Substitutions in a minibinder designed against Emiliania huxleyi acylphosphatase

The starting design is a 93-residue minibinder that lies along an exposed strand of its target, acylphosphatase from Emiliania huxleyi. All structures and effects on binding described here are computed, and none is measured.

Target sequence: MSKATARLSRAHIFVSGRVQGVYYRDTTKAKGERLGLTGVAYNLADKRVEIVAEGPKAAIETLVEWCWKGPEGAHEVGFSNKLTRKRHVSGVEVRWELEEELGAAHQYAGFLNGGTKSS

Starting binder: NEEEEEEEIQEFLKNNPIEVGKLEFRIYLQRDPNDEESEYEEDKGKRRWIIRYYRKGKRSYTSVYFRAKNLKEVLEKLLEVMERLKEEEEAEQ

The binder's third strand pairs antiparallel with the target strand, with Y61, S63 and Y65 making backbone hydrogen bonds to target W96, V94 and V92, respectively. A binder loop carrying Y40, E42 and D43 gathers around target H88, and E42 forms a salt bridge with target R18. Binder R48, Y65 and R67 pack against W68 on a target helix, where R48 also pairs with E65. From the binder's second helix, R84 and E88 form salt bridges with target E93 and R95, respectively.

Each variant is built on the best design so far, called the incumbent, and compared with it. Substitutions always refer to binder positions.

1. K58R+E88I alters a loop lysine with no steady target contact and the helix glutamate that pairs with target R95. The variant is a poorer predicted binder and is set aside. R58 only grazes target L98, and I88 makes no steady contact. Losing the charge pair is a plausible cause, although the two substitutions are not separated.

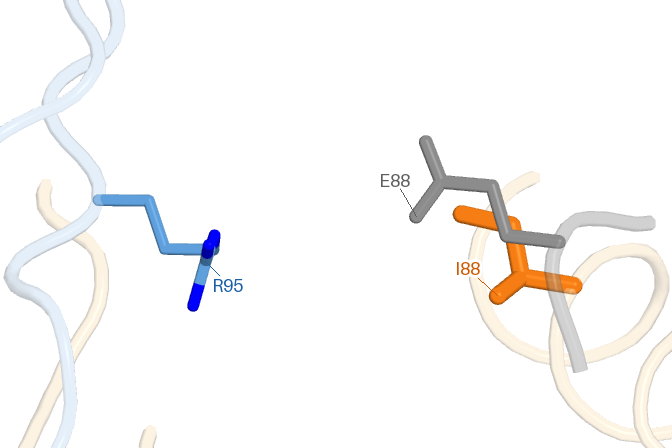
E88I is shown with target R95, with the old side chain in gray, the new one in orange and the target's residues in blue. The close-ups each come from a single predicted structure, whose polar contacts are dashed; the text goes by what most predictions agree on, which may be fewer bonds.

2. S63D+L75F changes a third-strand serine that bonds through its backbone to target V94, and a second-helix leucine with no steady target contact. The result is a better predicted binder, which becomes the incumbent. D63 keeps the backbone bond, F75 makes no steady contact, and binder Y65 now also packs against target V64. A small adjustment in seating may be responsible, but neither new side chain directly explains the gain.

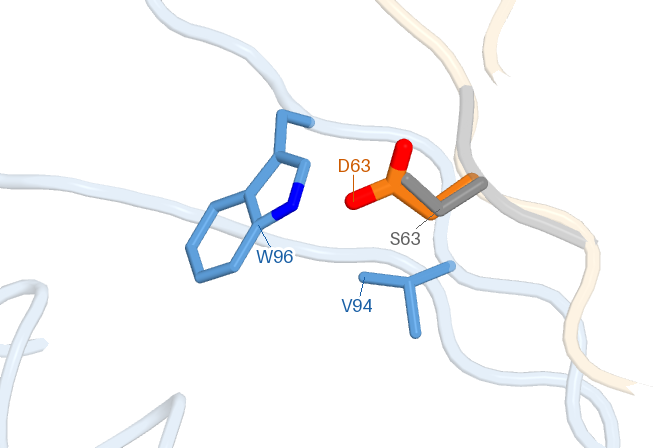
S63D is shown with target V94 and W96.

3. Y40A+D43R acts on the loop around target H88. Both original residues pack against that histidine; D43 also hydrogen-bonds to it, and Y40 to the backbone of target R87. This variant is a far poorer predicted binder, and the incumbent stays. The model can no longer place the binder with confidence. Removing an aromatic ring and replacing a short acid with a long cation probably dismantles the fit around H88.

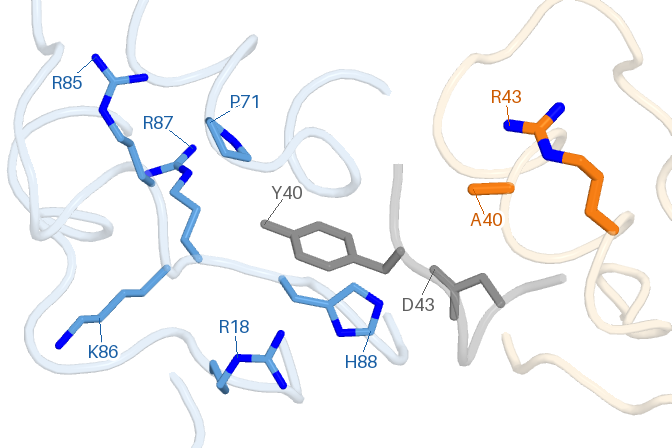
Y40A+D43R is shown with target R18, P71, R85, K86, R87 and H88, with the variant laid onto the earlier design's pose.

4. D43E+Y61F lengthens the acid that bonds to target H88 and removes the hydroxyl from a third-strand tyrosine. In the incumbent, Y61 hydrogen-bonds to target K57 as well as pairing with and packing against target W96. Conservative as both substitutions are, they give a far poorer predicted binder and are dropped. No reliable pose emerges. Glutamate may overreach the histidine, and phenylalanine cannot make a side-chain hydrogen bond to the lysine; either could account for the result.

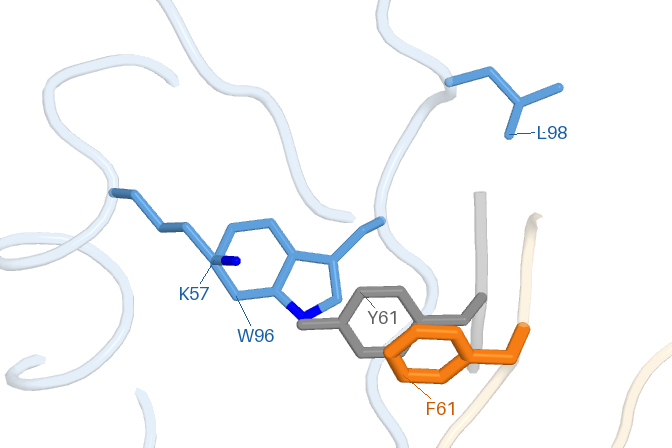
Y61F is shown with target K57, W96 and L98.

5. D43N+E88Y neutralizes two binder acids, the partners of target H88 and R95. Again the outcome is a far poorer predicted binder, and it is not kept. Its placement on the target is uncertain. Asparagine preserves the size of aspartate, so the charge at position 43 may matter, but the bulky tyrosine at 88 is an equally open explanation.

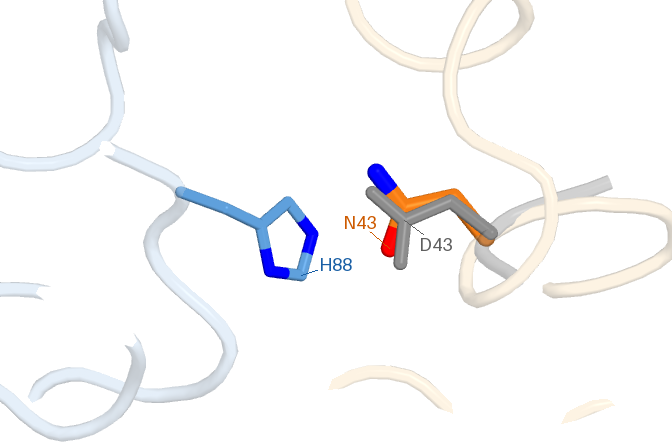
D43N is shown with target H88, with the variant laid onto the earlier design's pose.

6. Y40S+R48M replaces the loop tyrosine that touches target R87 and H88, and the second-strand arginine that pairs with target E65 and lies against W68. A far poorer predicted binder results, leaving the incumbent in place. The complex has no well-defined arrangement. Serine offers a hydroxyl without the ring's reach or surface, and methionine offers length without charge, so two separate patches are probably weakened together.

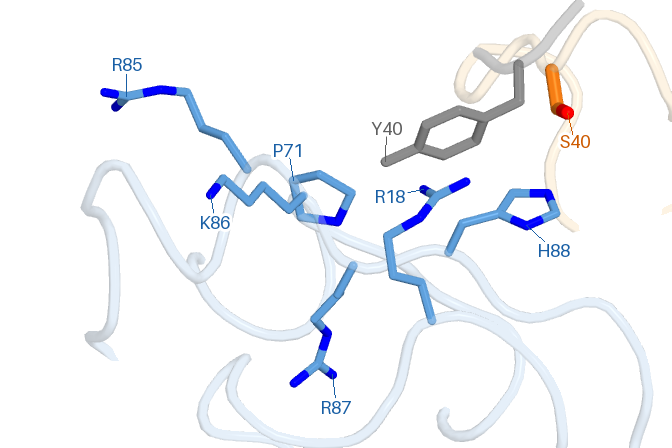
Y40S is shown with target R18, P71, R85, K86, R87 and H88.

7. D43P+Y53M changes the aspartate at target H88 and a second-strand tyrosine that only brushes target E93 and R95. The pair makes a far poorer predicted binder and is discarded. Once more the model finds no dependable pose. Proline has no side-chain group to bond with the histidine and restricts the loop backbone. Arginine, glutamate, asparagine and proline at position 43 all accompany this outcome, which suggests a specific need for aspartate, though each comes with a second substitution.

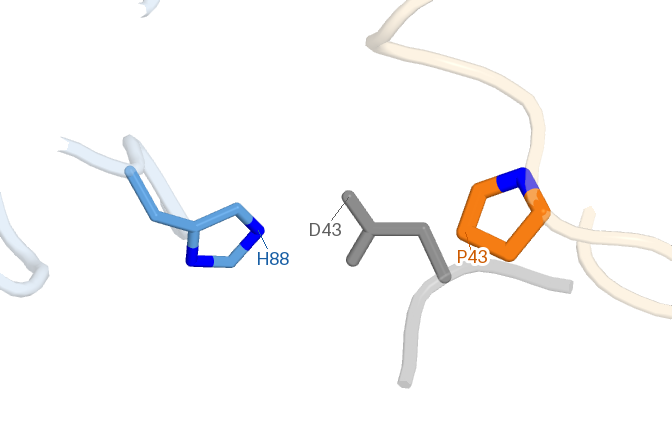
D43P is shown with target H88, with the variant laid onto the earlier design's pose.

8. N1S+S60D alters the N-terminal residue, which has no steady target contact, and the loop serine just before the third strand, which in the incumbent hydrogen-bonds to the backbone of target L98. This is a better predicted binder, and both substitutions are carried forward. D60 keeps that bond, adds one to the backbone of target E99, and packs against target E97 and E99, while S1 makes no steady contact. The extended contact at the end of the paired strands is the likelier source of the gain, even though it brings the aspartate near the like charge of E99.

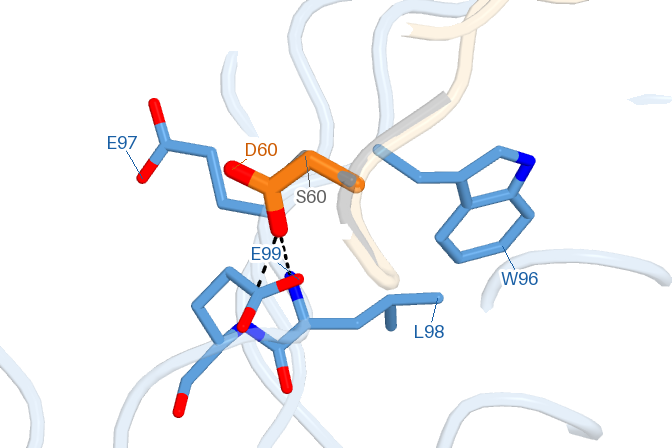
S60D is shown with target W96, E97, L98 and E99.

9. R67G+E88M removes a third-strand side chain that packs against target W68 and replaces the acid paired with target R95. The variant is a far poorer predicted binder and is not retained. Neither new residue touches the target steadily. The binder loop also loosens, as Y40 loses its bond to target R87 and D43 loses its hold on target H88. Glycine leaves part of the tryptophan uncovered and tends to destabilize strands, which could explain the spread of the disruption, although E88M may contribute.

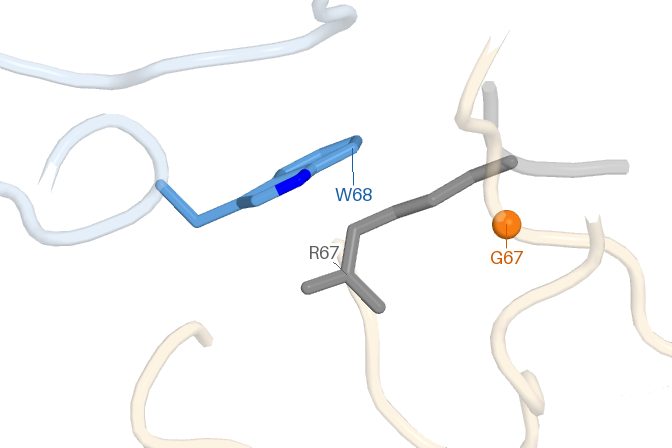
R67G is shown with target W68.

10. R55K exchanges one cation for another at a second-strand position with no steady target contact. It is neither a better nor a poorer predicted binder to any clear degree, so the incumbent stands. K55 likewise makes no steady contact. Nearby, binder R59 moves away from the like charge of target R7 and packs against target E100, with no evident benefit.

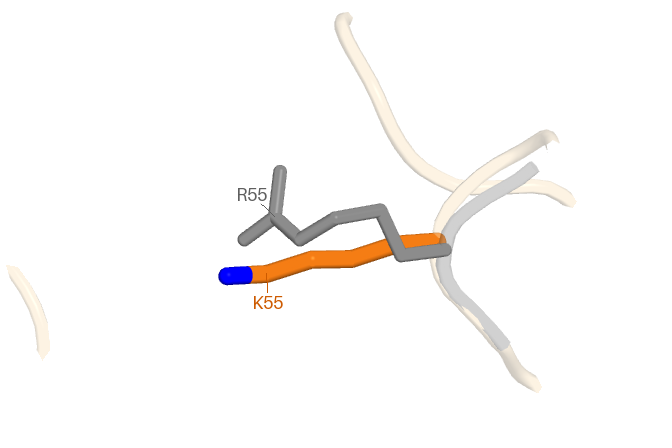
R55K is shown, with no target residue close enough to be drawn.

11. T62I+V64A changes two residues on the same face of the third strand. Both pack against target E93, and T62 also against target R95. Together the substitutions yield a far poorer predicted binder, which is set aside. The binder's position becomes uncertain. Isoleucine puts a larger, wholly nonpolar group beside charged side chains, while alanine offers less packing surface and favors strands less than valine does. Either may undermine the strand pairing.

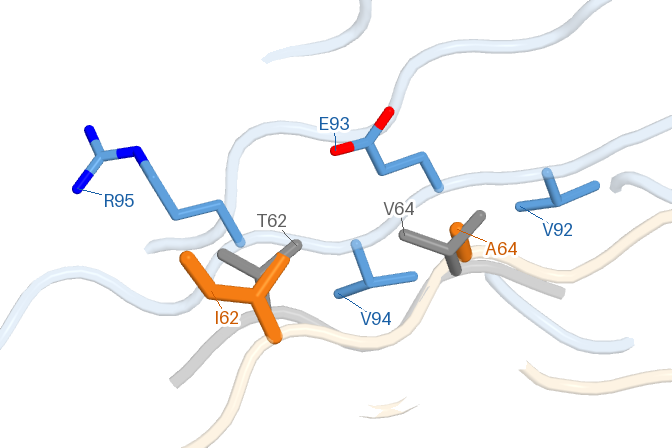
T62I+V64A is shown with target V92, E93, V94 and R95.

12. G21P replaces a glycine with no steady target contact in the loop between the binder's first helix and first strand. The variant is a better predicted binder and takes over as the incumbent. P21 makes no steady contact either, but binder N34 now hydrogen-bonds to and packs against target E65, and binder R59 is no longer close to target R7. Proline may stiffen the loop and so adjust how the binder sits. The salt bridge from binder E88 to target R95 disappears, so that pair is evidently not essential, and its loss may not be the whole explanation for variant 1.

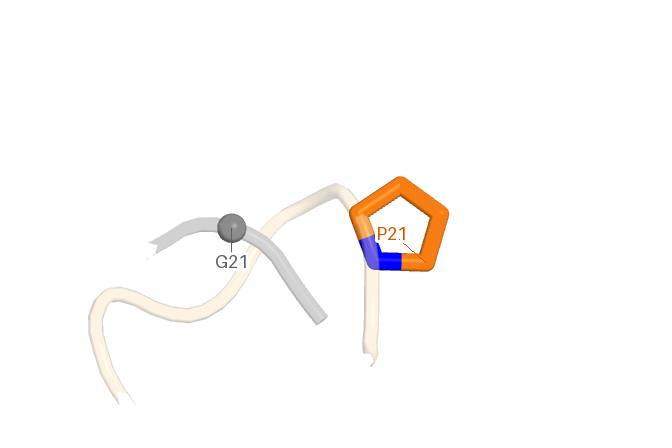
G21P is shown with the old binder laid onto the new pose and no target residue close enough to be drawn.

13. Y65F+F66Q alters adjacent third-strand residues. Y65 packs among target V64, W68, V92 and V94 and pairs with the V92 backbone, whereas F66 has only glancing contact with target W68. The outcome is a far poorer predicted binder, and the incumbent is kept. F65 retains these contacts except the one with target V64, and Q66 still just skims W68. Elsewhere, binder N34 loses its bond to target E65, binder Y61 stops packing against target K57, and binder E39 and Y40 come against target G70. The binder appears to shift, perhaps because the shorter side chain fills its site less fully or because F66 supports the binder's own fold.

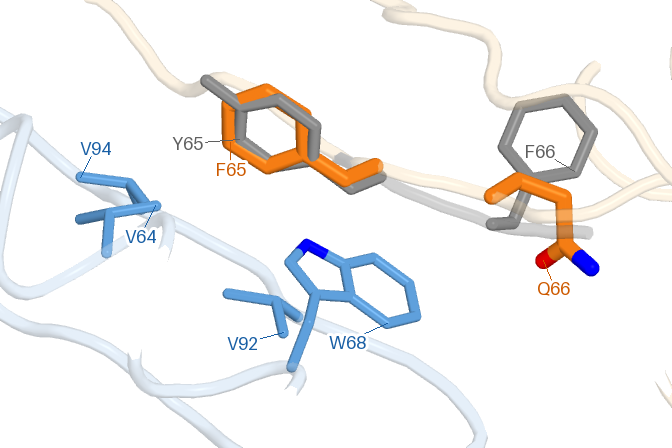
Y65F+F66Q is shown with target V64, W68, V92 and V94.

14. F12Y+E24G changes a first-helix phenylalanine and a loop glutamate, neither in steady contact with the target. The variant is about as good a predicted binder as the incumbent and is not adopted. Both new residues also stay out of the interface, which probably explains the indifference.

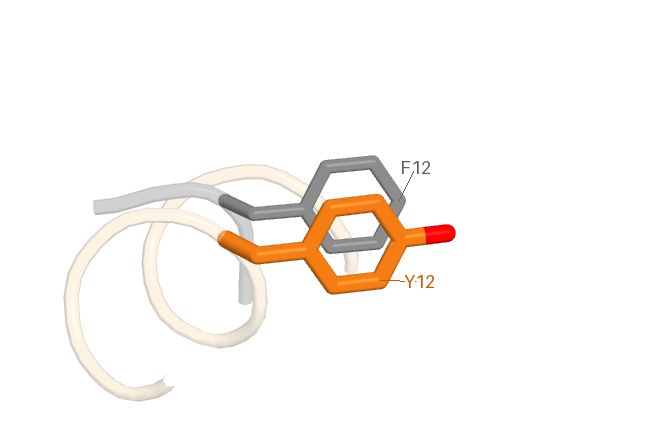
F12Y is shown, with no target residue close enough to be drawn.

15. L23Y+F25Y puts tyrosines at a loop position and a first-strand position, both without steady target contact. Predicted binding is essentially unchanged, and the incumbent remains. Neither tyrosine engages the target. Binder R59 gains a backbone hydrogen bond and packing at target L98 but nears target R7, while binder D60 stops packing against target W96. These peripheral changes may be minor or may offset one another.

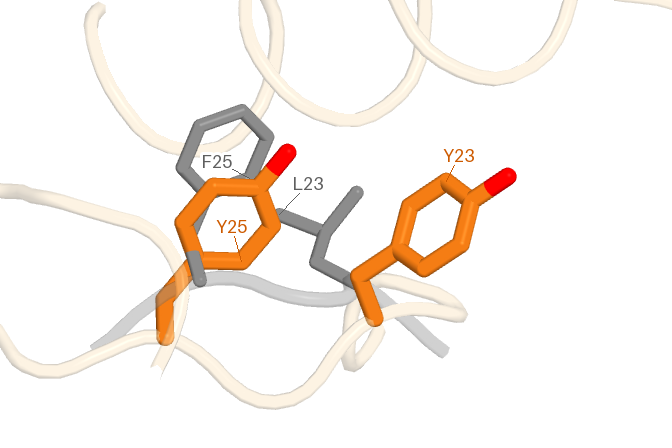
L23Y+F25Y is shown with the old binder laid onto the new pose and no target residue close enough to be drawn.

16. R48M, made alone this time, replaces the arginine that pairs with target E65 and packs against target W68. It is a far poorer predicted binder and is not carried forward. M48 still packs against the tryptophan, but the salt bridge is gone, as are the contacts of binder N34 with E65. Binder D32 also leaves the vicinity of that like charge, which does not compensate. The arginine's charged group appears to hold this region against the target helix, consistent with variant 6, and hydrophobic packing alone seems insufficient.

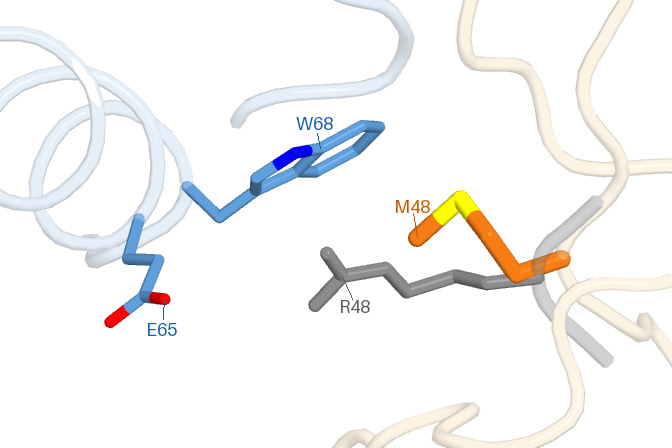
R48M is shown with target E65 and W68.

The best design overall is variant 12, which carries N1S+G21P+S60D+S63D+L75F. It is a far better predicted binder than the starting design, and its interface is modelled with confidence.

Final binder: SEEEEEEEIQEFLKNNPIEVPKLEFRIYLQRDPNDEESEYEEDKGKRRWIIRYYRKGKRDYTDVYFRAKNLKEVFEKLLEVMERLKEEEEAEQ

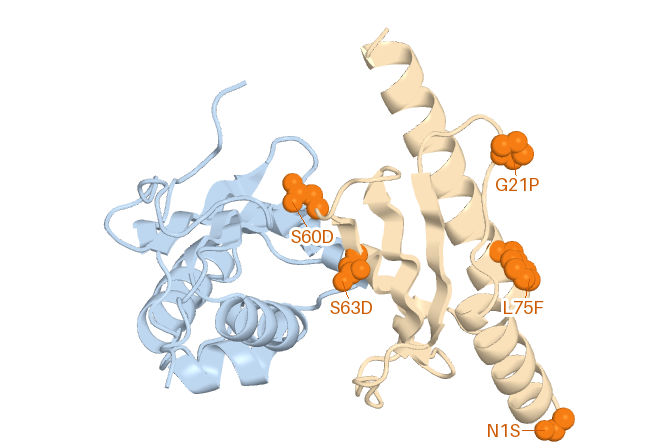
The whole final complex is shown with the target in pale blue, the binder in pale orange and the side chains that differ from the start as orange spheres.

For this target, the predictions favor a binder strand paired with target V92, V94 and W96. Along that strand they favor tyrosine at 61 to reach target K57, small branched residues at 62 and 64 beside target E93 and R95, and tyrosine at 65 to pack among target V64, W68, V92 and V94. Aspartate is accommodated at 63, and at 60 it extends contact to the loop at target L98. Binder R84 keeps its salt bridge to target E93, whereas the one from binder E88 to target R95 appears dispensable, though no replacement tried at 88 belongs to an improved design.

On the target helix, the predictions favor arginine at 48 to pair with E65 and cover W68, supported by binder N34 and R67. At target H88, they favor an aromatic residue at 40 and aspartate at 43, with binder E42 paired to target R18. Away from the interface, proline at 21 is preferred to glycine.

The clearest change to avoid is removing the charge at 48. Evidence from paired substitutions also argues against replacing D43, shrinking the side chains at 40, 64 or 67, and assuming that phenylalanine can stand in for tyrosine at 61 or 65.